How does a binder grip a surface where greasy and charged side chains lie side by side? The target is a protein often found in actinomycetes, encoded near signal peptidase and/or RNase HII. It presents aromatic rings among glutamates and arginines, and burying a ring can mean stripping water from a neighboring charge.

Target: MSAEDLENYETDMELQLYREYRDVVGLFTYVVETERRFYLANHVDLQARSADGEVYFDLTLQDAWVWDVYRSARFVKNVRVITFKDVNVEELAKSDDLELLKASDLGNDLGN

Starting nanobody: QVQLVESGGGLVQPGGSLRLSCAASGSGFDVVLMGWYRQAPGEQRESVASMDFDGITYYADSVKGRFTISRDNAKNTVALQMNSLKPEDTAVYYCHAFVGRHSGLRLYWGQGTQVTVSS

Predicted starting complex, target first:
Amino acid sequence: MSAEDLENYETDMELQLYREYRDVVGLFTYVVETERRFYLANHVDLQARSADGEVYFDLTLQDAWVWDVYRSARFVKNVRVITFKDVNVEELAKSDDLELLKASDLGNDLGN
Amino acid sequence: QVQLVESGGGLVQPGGSLRLSCAASGSGFDVVLMGWYRQAPGEQRESVASMDFDGITYYADSVKGRFTISRDNAKNTVALQMNSLKPEDTAVYYCHAFVGRHSGLRLYWGQGTQVTVSS
């Protein structure tokens, strides 16, 4: 498999993942973004904690979906993330159209 | 890295027309949705129109019938034809794009282009 063939294959997988996201986003209340992952979730617990003078975030998601091209099972009952990086949690509008995420809210965290 | 380059803003009289254009440039990316937001002074940014790569569209109620979004997936460009412009359409218009990656969505914004509708 050439490098071009692998890139095209990954592109097709990413487009199919977007179609899945489009189909499922209306089932969820929150968007959650960590340094490594993008999640949809219905229940979010985010705690700022301290150990040895450092602040970290302890994030628990329940009833979640993860944006990950390489996963076969993207619905996940429970997720726990421990991170020293920022975590963004936003509540989705109650709509199933393409504007479910307010771009200004998400863009402020992901922006240029 | 994706860059969005906008053009087509300006000053126009009420009832006039403008066409905004935006091109996404960069390598190794899938632009799954492109669209336009606008922000008037002192107001929150609002969605105007968008189109995904399958051609599914959204329009804000305030622009339906007057604005038309079009997209060229091969060139990763989006355009907004704005007809029957009103003073209420005065705002900075921002192109935006959702780009899918294997482990996340990335949202990119252009720098904005001013549209002013005034006598």

Each chain is numbered sequentially, without antibody numbering. All structures and outcomes here are computed predictions, not measurements. Each variant swaps binder residues in the reference, the best design so far.

## Position 52

In CDR2, Asp52 hydrogen-bonds to and rests against target Tyr18, and forms a salt bridge with Arg22. How would D52I change the predicted interaction?

It would weaken it greatly, leaving no credible docked structure. Isoleucine can make neither polar bond, which probably explains the loss.

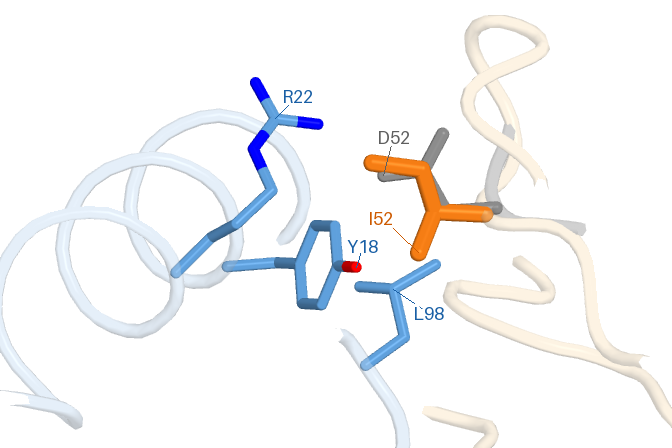
D52I overlaid on the reference pose near target Tyr18 and Arg22, with the old side chain gray, the new one orange and target residues blue. Here and below, any dashes link polar atoms that lie close in one sampled model; the discussion ignores those that don't recur across predictions.

## Position 103

Ser103 in CDR3 grazes target Arg36, Arg37, Phe38 and Trp67. Say we engineer S103F: gain, loss or no real change in predicted binding?

Gain, and this becomes the reference. Phe103 lies against target Arg37, Asp68 and Tyr70 and makes a backbone hydrogen bond with Phe38, while binder His102 gains hydrogen bonds to Glu14 and Tyr70. The ring likely covers surface that serine cannot reach.

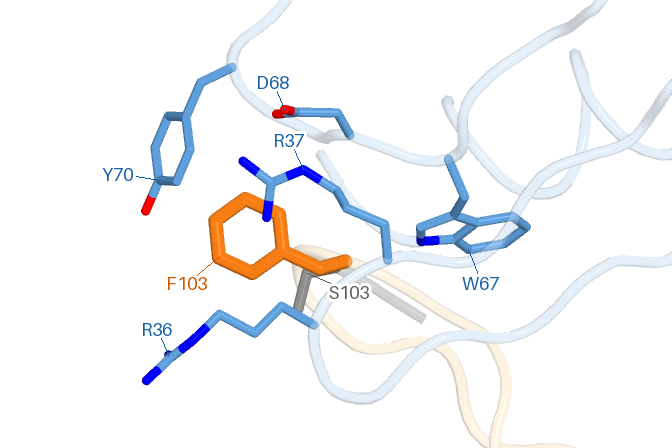
S103F beside target Arg37, Asp68 and Tyr70.

## Position 102

His102 touches target Glu14, Val69 and Tyr70, hydrogen-bonding to each. Is H102R predicted to strengthen or weaken binding?

To weaken it. Arginine keeps Val69 and Tyr70 but lets go of Glu14, apparently without compensation in this setting.

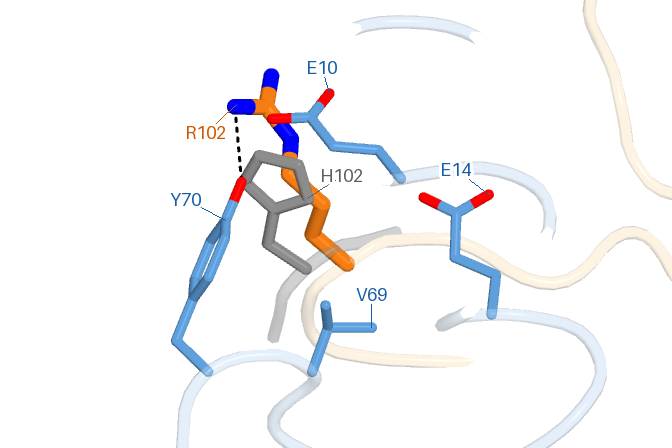
H102R among target Glu10, Glu14, Val69 and Tyr70.

## Positions 30, 32, 102 and 103

In CDR1, Asp30 touches target Thr11, Leu15 and the like-charged Glu14, and Val32 touches Tyr18. His102 and Phe103 flank target Tyr70. With D30T, V32L, H102R and F103G, would modelled binding get stronger?

No, it would weaken. Thr30 hydrogen-bonds to Glu14 and Leu32 adds Leu15 and Trp67, but the pose shifts and positions 102 and 103 hardly engage. Lost CDR3 contact may outweigh the gains.

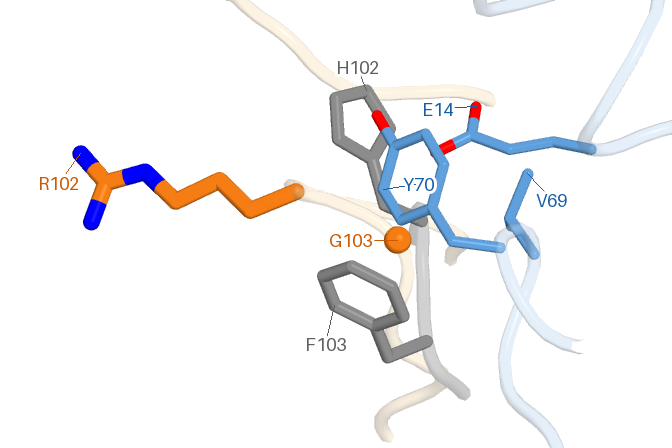
F103G and H102R near target Glu14, Val69 and Tyr70, with the old binder overlaid on the new pose.

## Positions 30, 58, 104 and 105

Asp30 sits by target Glu14, Tyr58 hydrogen-bonds to Glu99, Gly104 skims Phe38 and Trp67, and Leu105 nestles against Tyr21, Phe38 and Trp67. Are D30Y, Y58F, G104A and L105E bad news?

Yes, predicted binding suffers. In a shifted pose, Tyr30 hydrogen-bonds to Glu14 and Phe58 meets Asp97, but Ala104 has no steady partner and Glu105 leaves the aromatic cluster. A charge likely suits those rings poorly, though no swap is isolated.

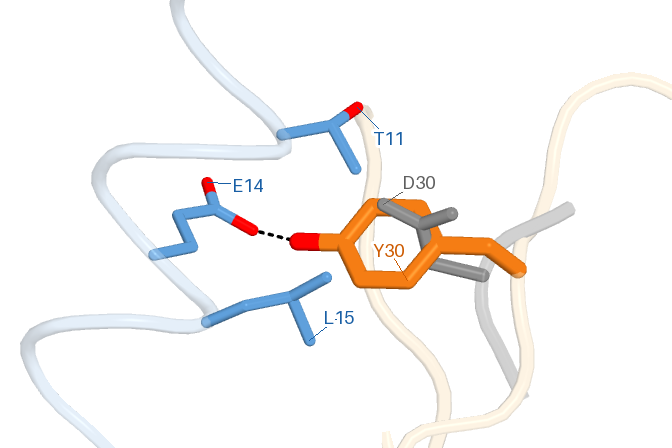
D30Y near target Thr11, Glu14 and Leu15, with the old binder overlaid on the new pose.

## Positions 30, 102, 103 and 107

Asp30 and His102 both touch target Glu14, Phe103 covers Arg37, Asp68 and Tyr70, and Leu107 brushes Ala103 and Leu106. Does predicted binding get better or worse with D30I, H102R, F103G and L107S?

Most likely neither, so the reference stays. Ile30 touches Thr11 and Glu14, Arg102's backbone bonds to Glu14, and Ser107 bonds to target Ser104's backbone. Such gains may offset the missing ring.

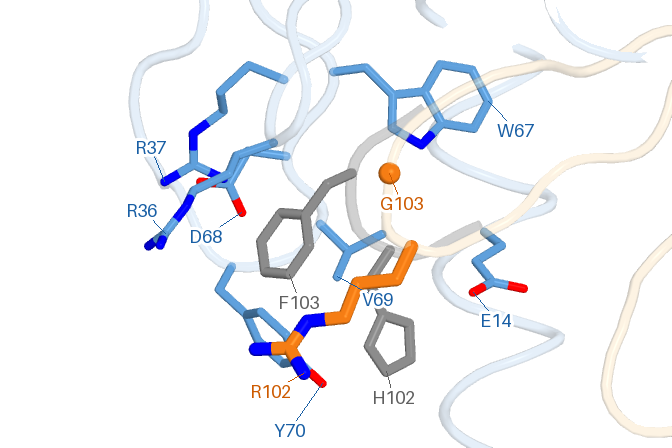
H102R and F103G near target Glu14, Arg37 and Tyr70.

## Positions 32, 103, 104 and 105

Val32 touches target Tyr18, Phe103 meets Tyr70, and Gly104 and Leu105 adjoin Phe38 and Trp67. How would V32Q, F103I, G104I and L105Y change the modelled interaction?

They would weaken it sharply, with no reliable placement of the binder. Extra bulk at 104 and 105 may crowd the target's rings, but blame cannot be assigned.

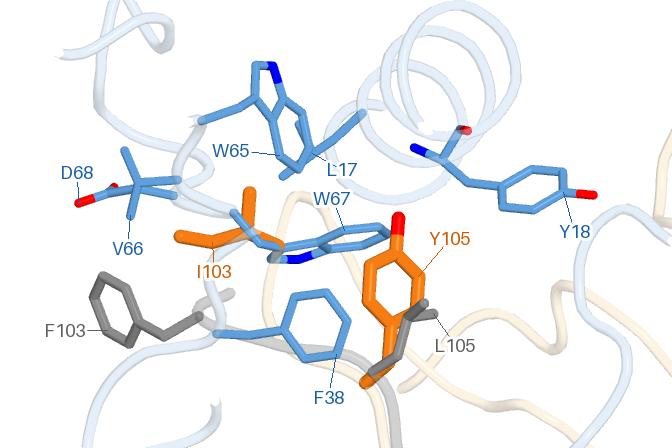
L105Y and F103I overlaid on the reference pose near target Tyr18, Phe38 and Trp67.

## Positions 30 and 103

Asp30 lies against target Thr11, Glu14 and Leu15, and Phe103 against Arg37, Asp68 and Tyr70. Say we introduce D30N and F103K: predicted gain, loss or no change?

Loss. Asn30 hydrogen-bonds to Glu14, but Lys103 makes only glancing contact. Lysine may be a poor substitute for a ring beside target Arg36 and Arg37, which share its charge.

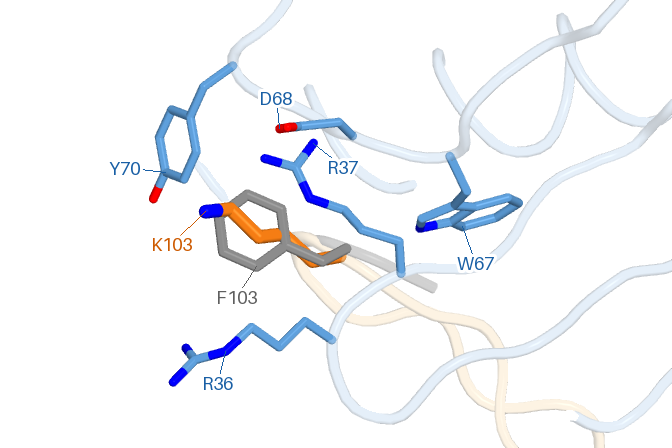
F103K near target Arg36, Arg37 and Tyr70.

## Position 100

Gly100 in CDR3 lightly contacts target Glu14 and Trp67. Is G100K predicted to strengthen or weaken binding?

To weaken it greatly; no convincing complex emerges. Despite the nearby acid, there may be no room for lysine, or the loop may need glycine's flexibility.

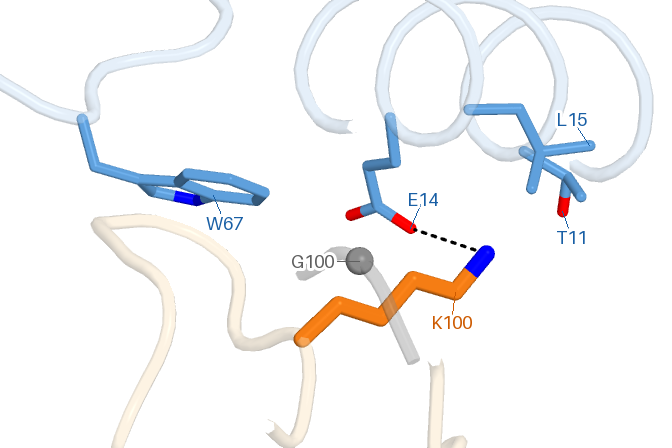
G100K near target Glu14, Leu15 and Trp67.

## Positions 52 and 105

Asp52 bonds to target Tyr18 and Arg22, while Leu105 sits against Tyr21, Phe38 and Trp67. With D52Y and L105I, would predicted binding get stronger?

No, it would be far weaker, without a dependable pose. Losing the salt bridge again could suffice, so isoleucine's effect at 105 remains unclear.

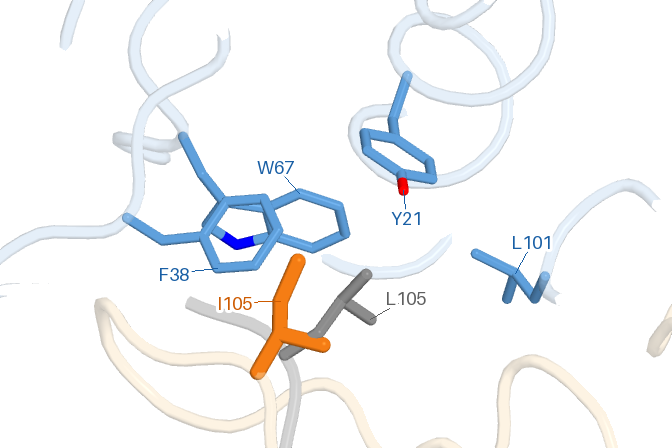
L105I overlaid on the reference pose near target Tyr21, Phe38 and Trp67.

## Positions 28, 54, 104 and 105

Gly28 has no steady partner, Asp54 forms salt bridges with target Arg19 and Arg22, and Gly104 and Leu105 border Phe38 and Trp67. Are G28Y, D54Q, G104I and L105Y bad news?

Yes, predicted binding suffers badly, and the docking is uncertain. Removing Asp54's charge could contribute, as could the bulky pair at 104 and 105.

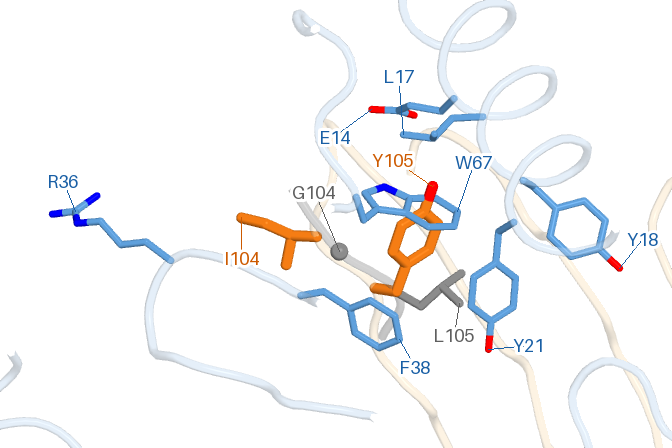
L105Y and G104I overlaid on the reference pose near target Tyr21, Phe38 and Trp67.

## Positions 32, 53, 103 and 104

Val32 touches target Tyr18, Phe53 touches Leu15, Phe103 meets Tyr70, and Gly104 skims Trp67. Does modelled binding get better or worse with V32L, F53I, F103G and G104I?

Worse, most likely. Leu32 adds Trp67 and Ile53 adds Tyr18, but Gly103 and Ile104 make little contact. The pose shifts, and binder Arg101 loses its backbone bond to Trp67, suggesting a poorly seated CDR3.

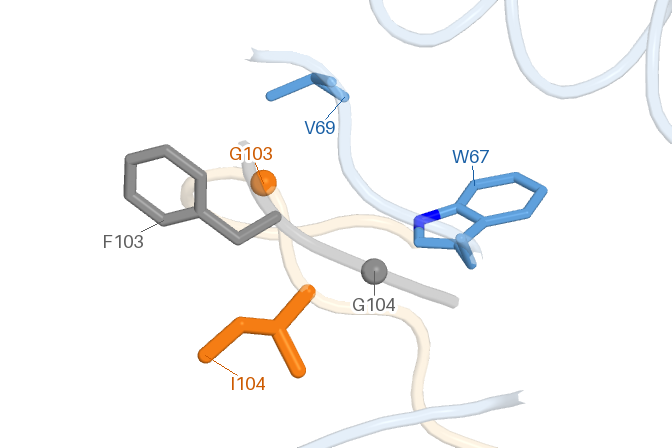
F103G and G104I near target Trp67 and Val69, with the old binder overlaid on the new pose.

## Positions 30 and 102

Asp30 holds its negative charge near target Glu14, and His102 bonds to Glu14, Val69 and Tyr70. How would D30I with H102R change the predicted interaction?

It would strengthen it, giving a new reference. Ile30 rests on Thr11 and Glu14, while Arg102 keeps Val69 and Tyr70 and forms a salt bridge with Glu10. Since H102R alone fares worse, D30I makes the difference here, probably by removing repulsion and perhaps by letting arginine settle differently.

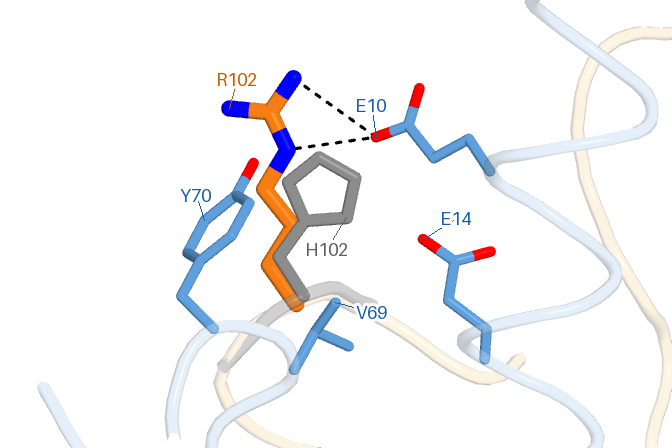
H102R beside target Glu10, Glu14, Val69 and Tyr70.

## Position 32

Val32 rests against target Tyr18. Say we make V32L alone: gain, loss or no change in predicted binding?

Loss. Leucine adds Leu15 and Trp67, but binder Ile30 trades Glu14 for Leu15 and Phe103 loses Tyr70. The longer side chain seems to disturb contacts elsewhere.

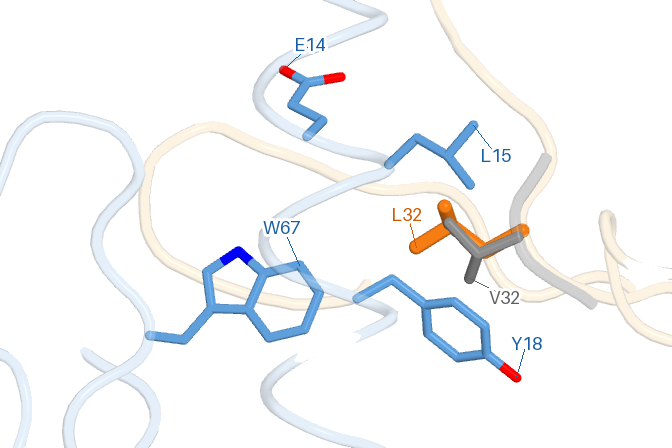
V32L among target Leu15, Tyr18 and Trp67.

## Positions 28, 98, 104 and 108

Gly28 grazes target Glu7 and Thr11, Phe98 touches Leu101, Lys102 and Ala103, Gly104's backbone bonds to Trp67, and Tyr108 has no steady partner. Are G28T, F98L, G104T and Y108F predicted to strengthen or weaken binding?

To strengthen it, and they all enter the reference. Thr28 hydrogen-bonds to Glu7, Thr104 keeps the Trp67 bond, and Leu98 and Phe108 make no lasting contact. The pose shifts, giving up target Leu98 while binder Arg106 bonds to Glu35's backbone. The new hydrogen bonds may help, but no single swap earns the credit.

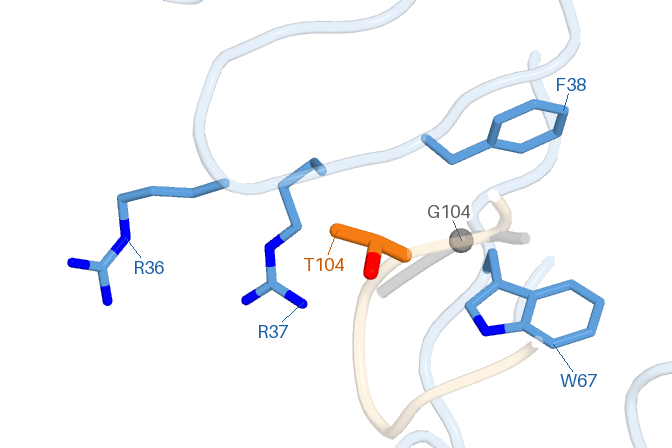
G104T near target Arg36, Phe38 and Trp67.

## Positions 33, 103, 104 and 107

Leu33 brushes target Tyr18 and Leu101, Phe103 covers Arg37, Asp68 and Tyr70, Thr104 bonds to Trp67, and Leu107 touches Leu106. With L33D, F103G, T104I and L107H, would predicted binding get stronger?

No, it would fall steeply, with no trustworthy arrangement. Stripping hydrophobic side chains from 33, 103 and 107 is a plausible cause, though unproven.

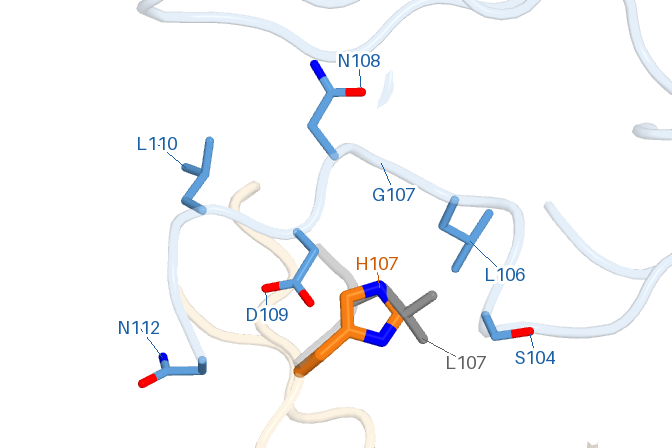
L107H near target Ser104, Leu106 and Leu110.

## What this target wants

The best design carries G28T, D30I, F98L, H102R, S103F, G104T and Y108F. It has a confidently modelled interface and is predicted to bind far better than the start.

Best design: QVQLVESGGGLVQPGGSLRLSCAASGSTFIVVLMGWYRQAPGEQRESVASMDFDGITYYADSVKGRFTISRDNAKNTVALQMNSLKPEDTAVYYCHALVGRRFTLRLFWGQGTQVTVSS

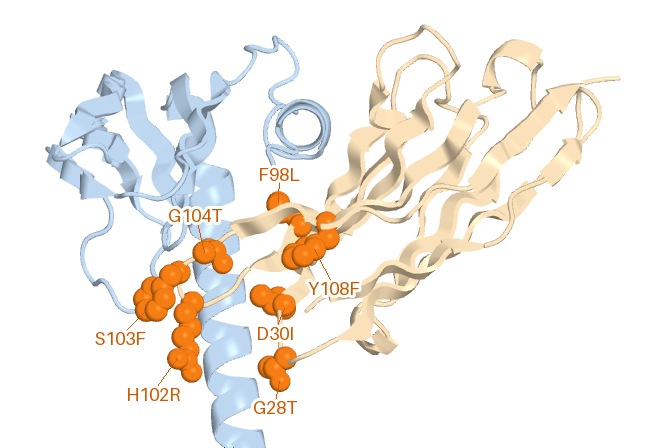
The final complex, with the target pale blue, the binder pale orange and changed side chains as orange spheres.

The predictions favor aspartates at binder positions 52 and 54, facing target Arg22 and Arg19, and leucine at 105 against Tyr21, Phe38 and Trp67. Of these, only 52 is tested alone. They favor phenylalanine at 103 beside Tyr70, and uncharged isoleucine at 30 paired with arginine at 102, which reaches Glu10. Threonines at 28 and 104 fit as part of a group.

They favor keeping Val32 and Gly100 small. Choices to avoid include lysine at 100, leucine at 32 and loss of the acid at 52. Lysine at 103, isoleucine at 104 and tyrosine or glutamate at 105 are also suspect, although each appears only alongside other swaps.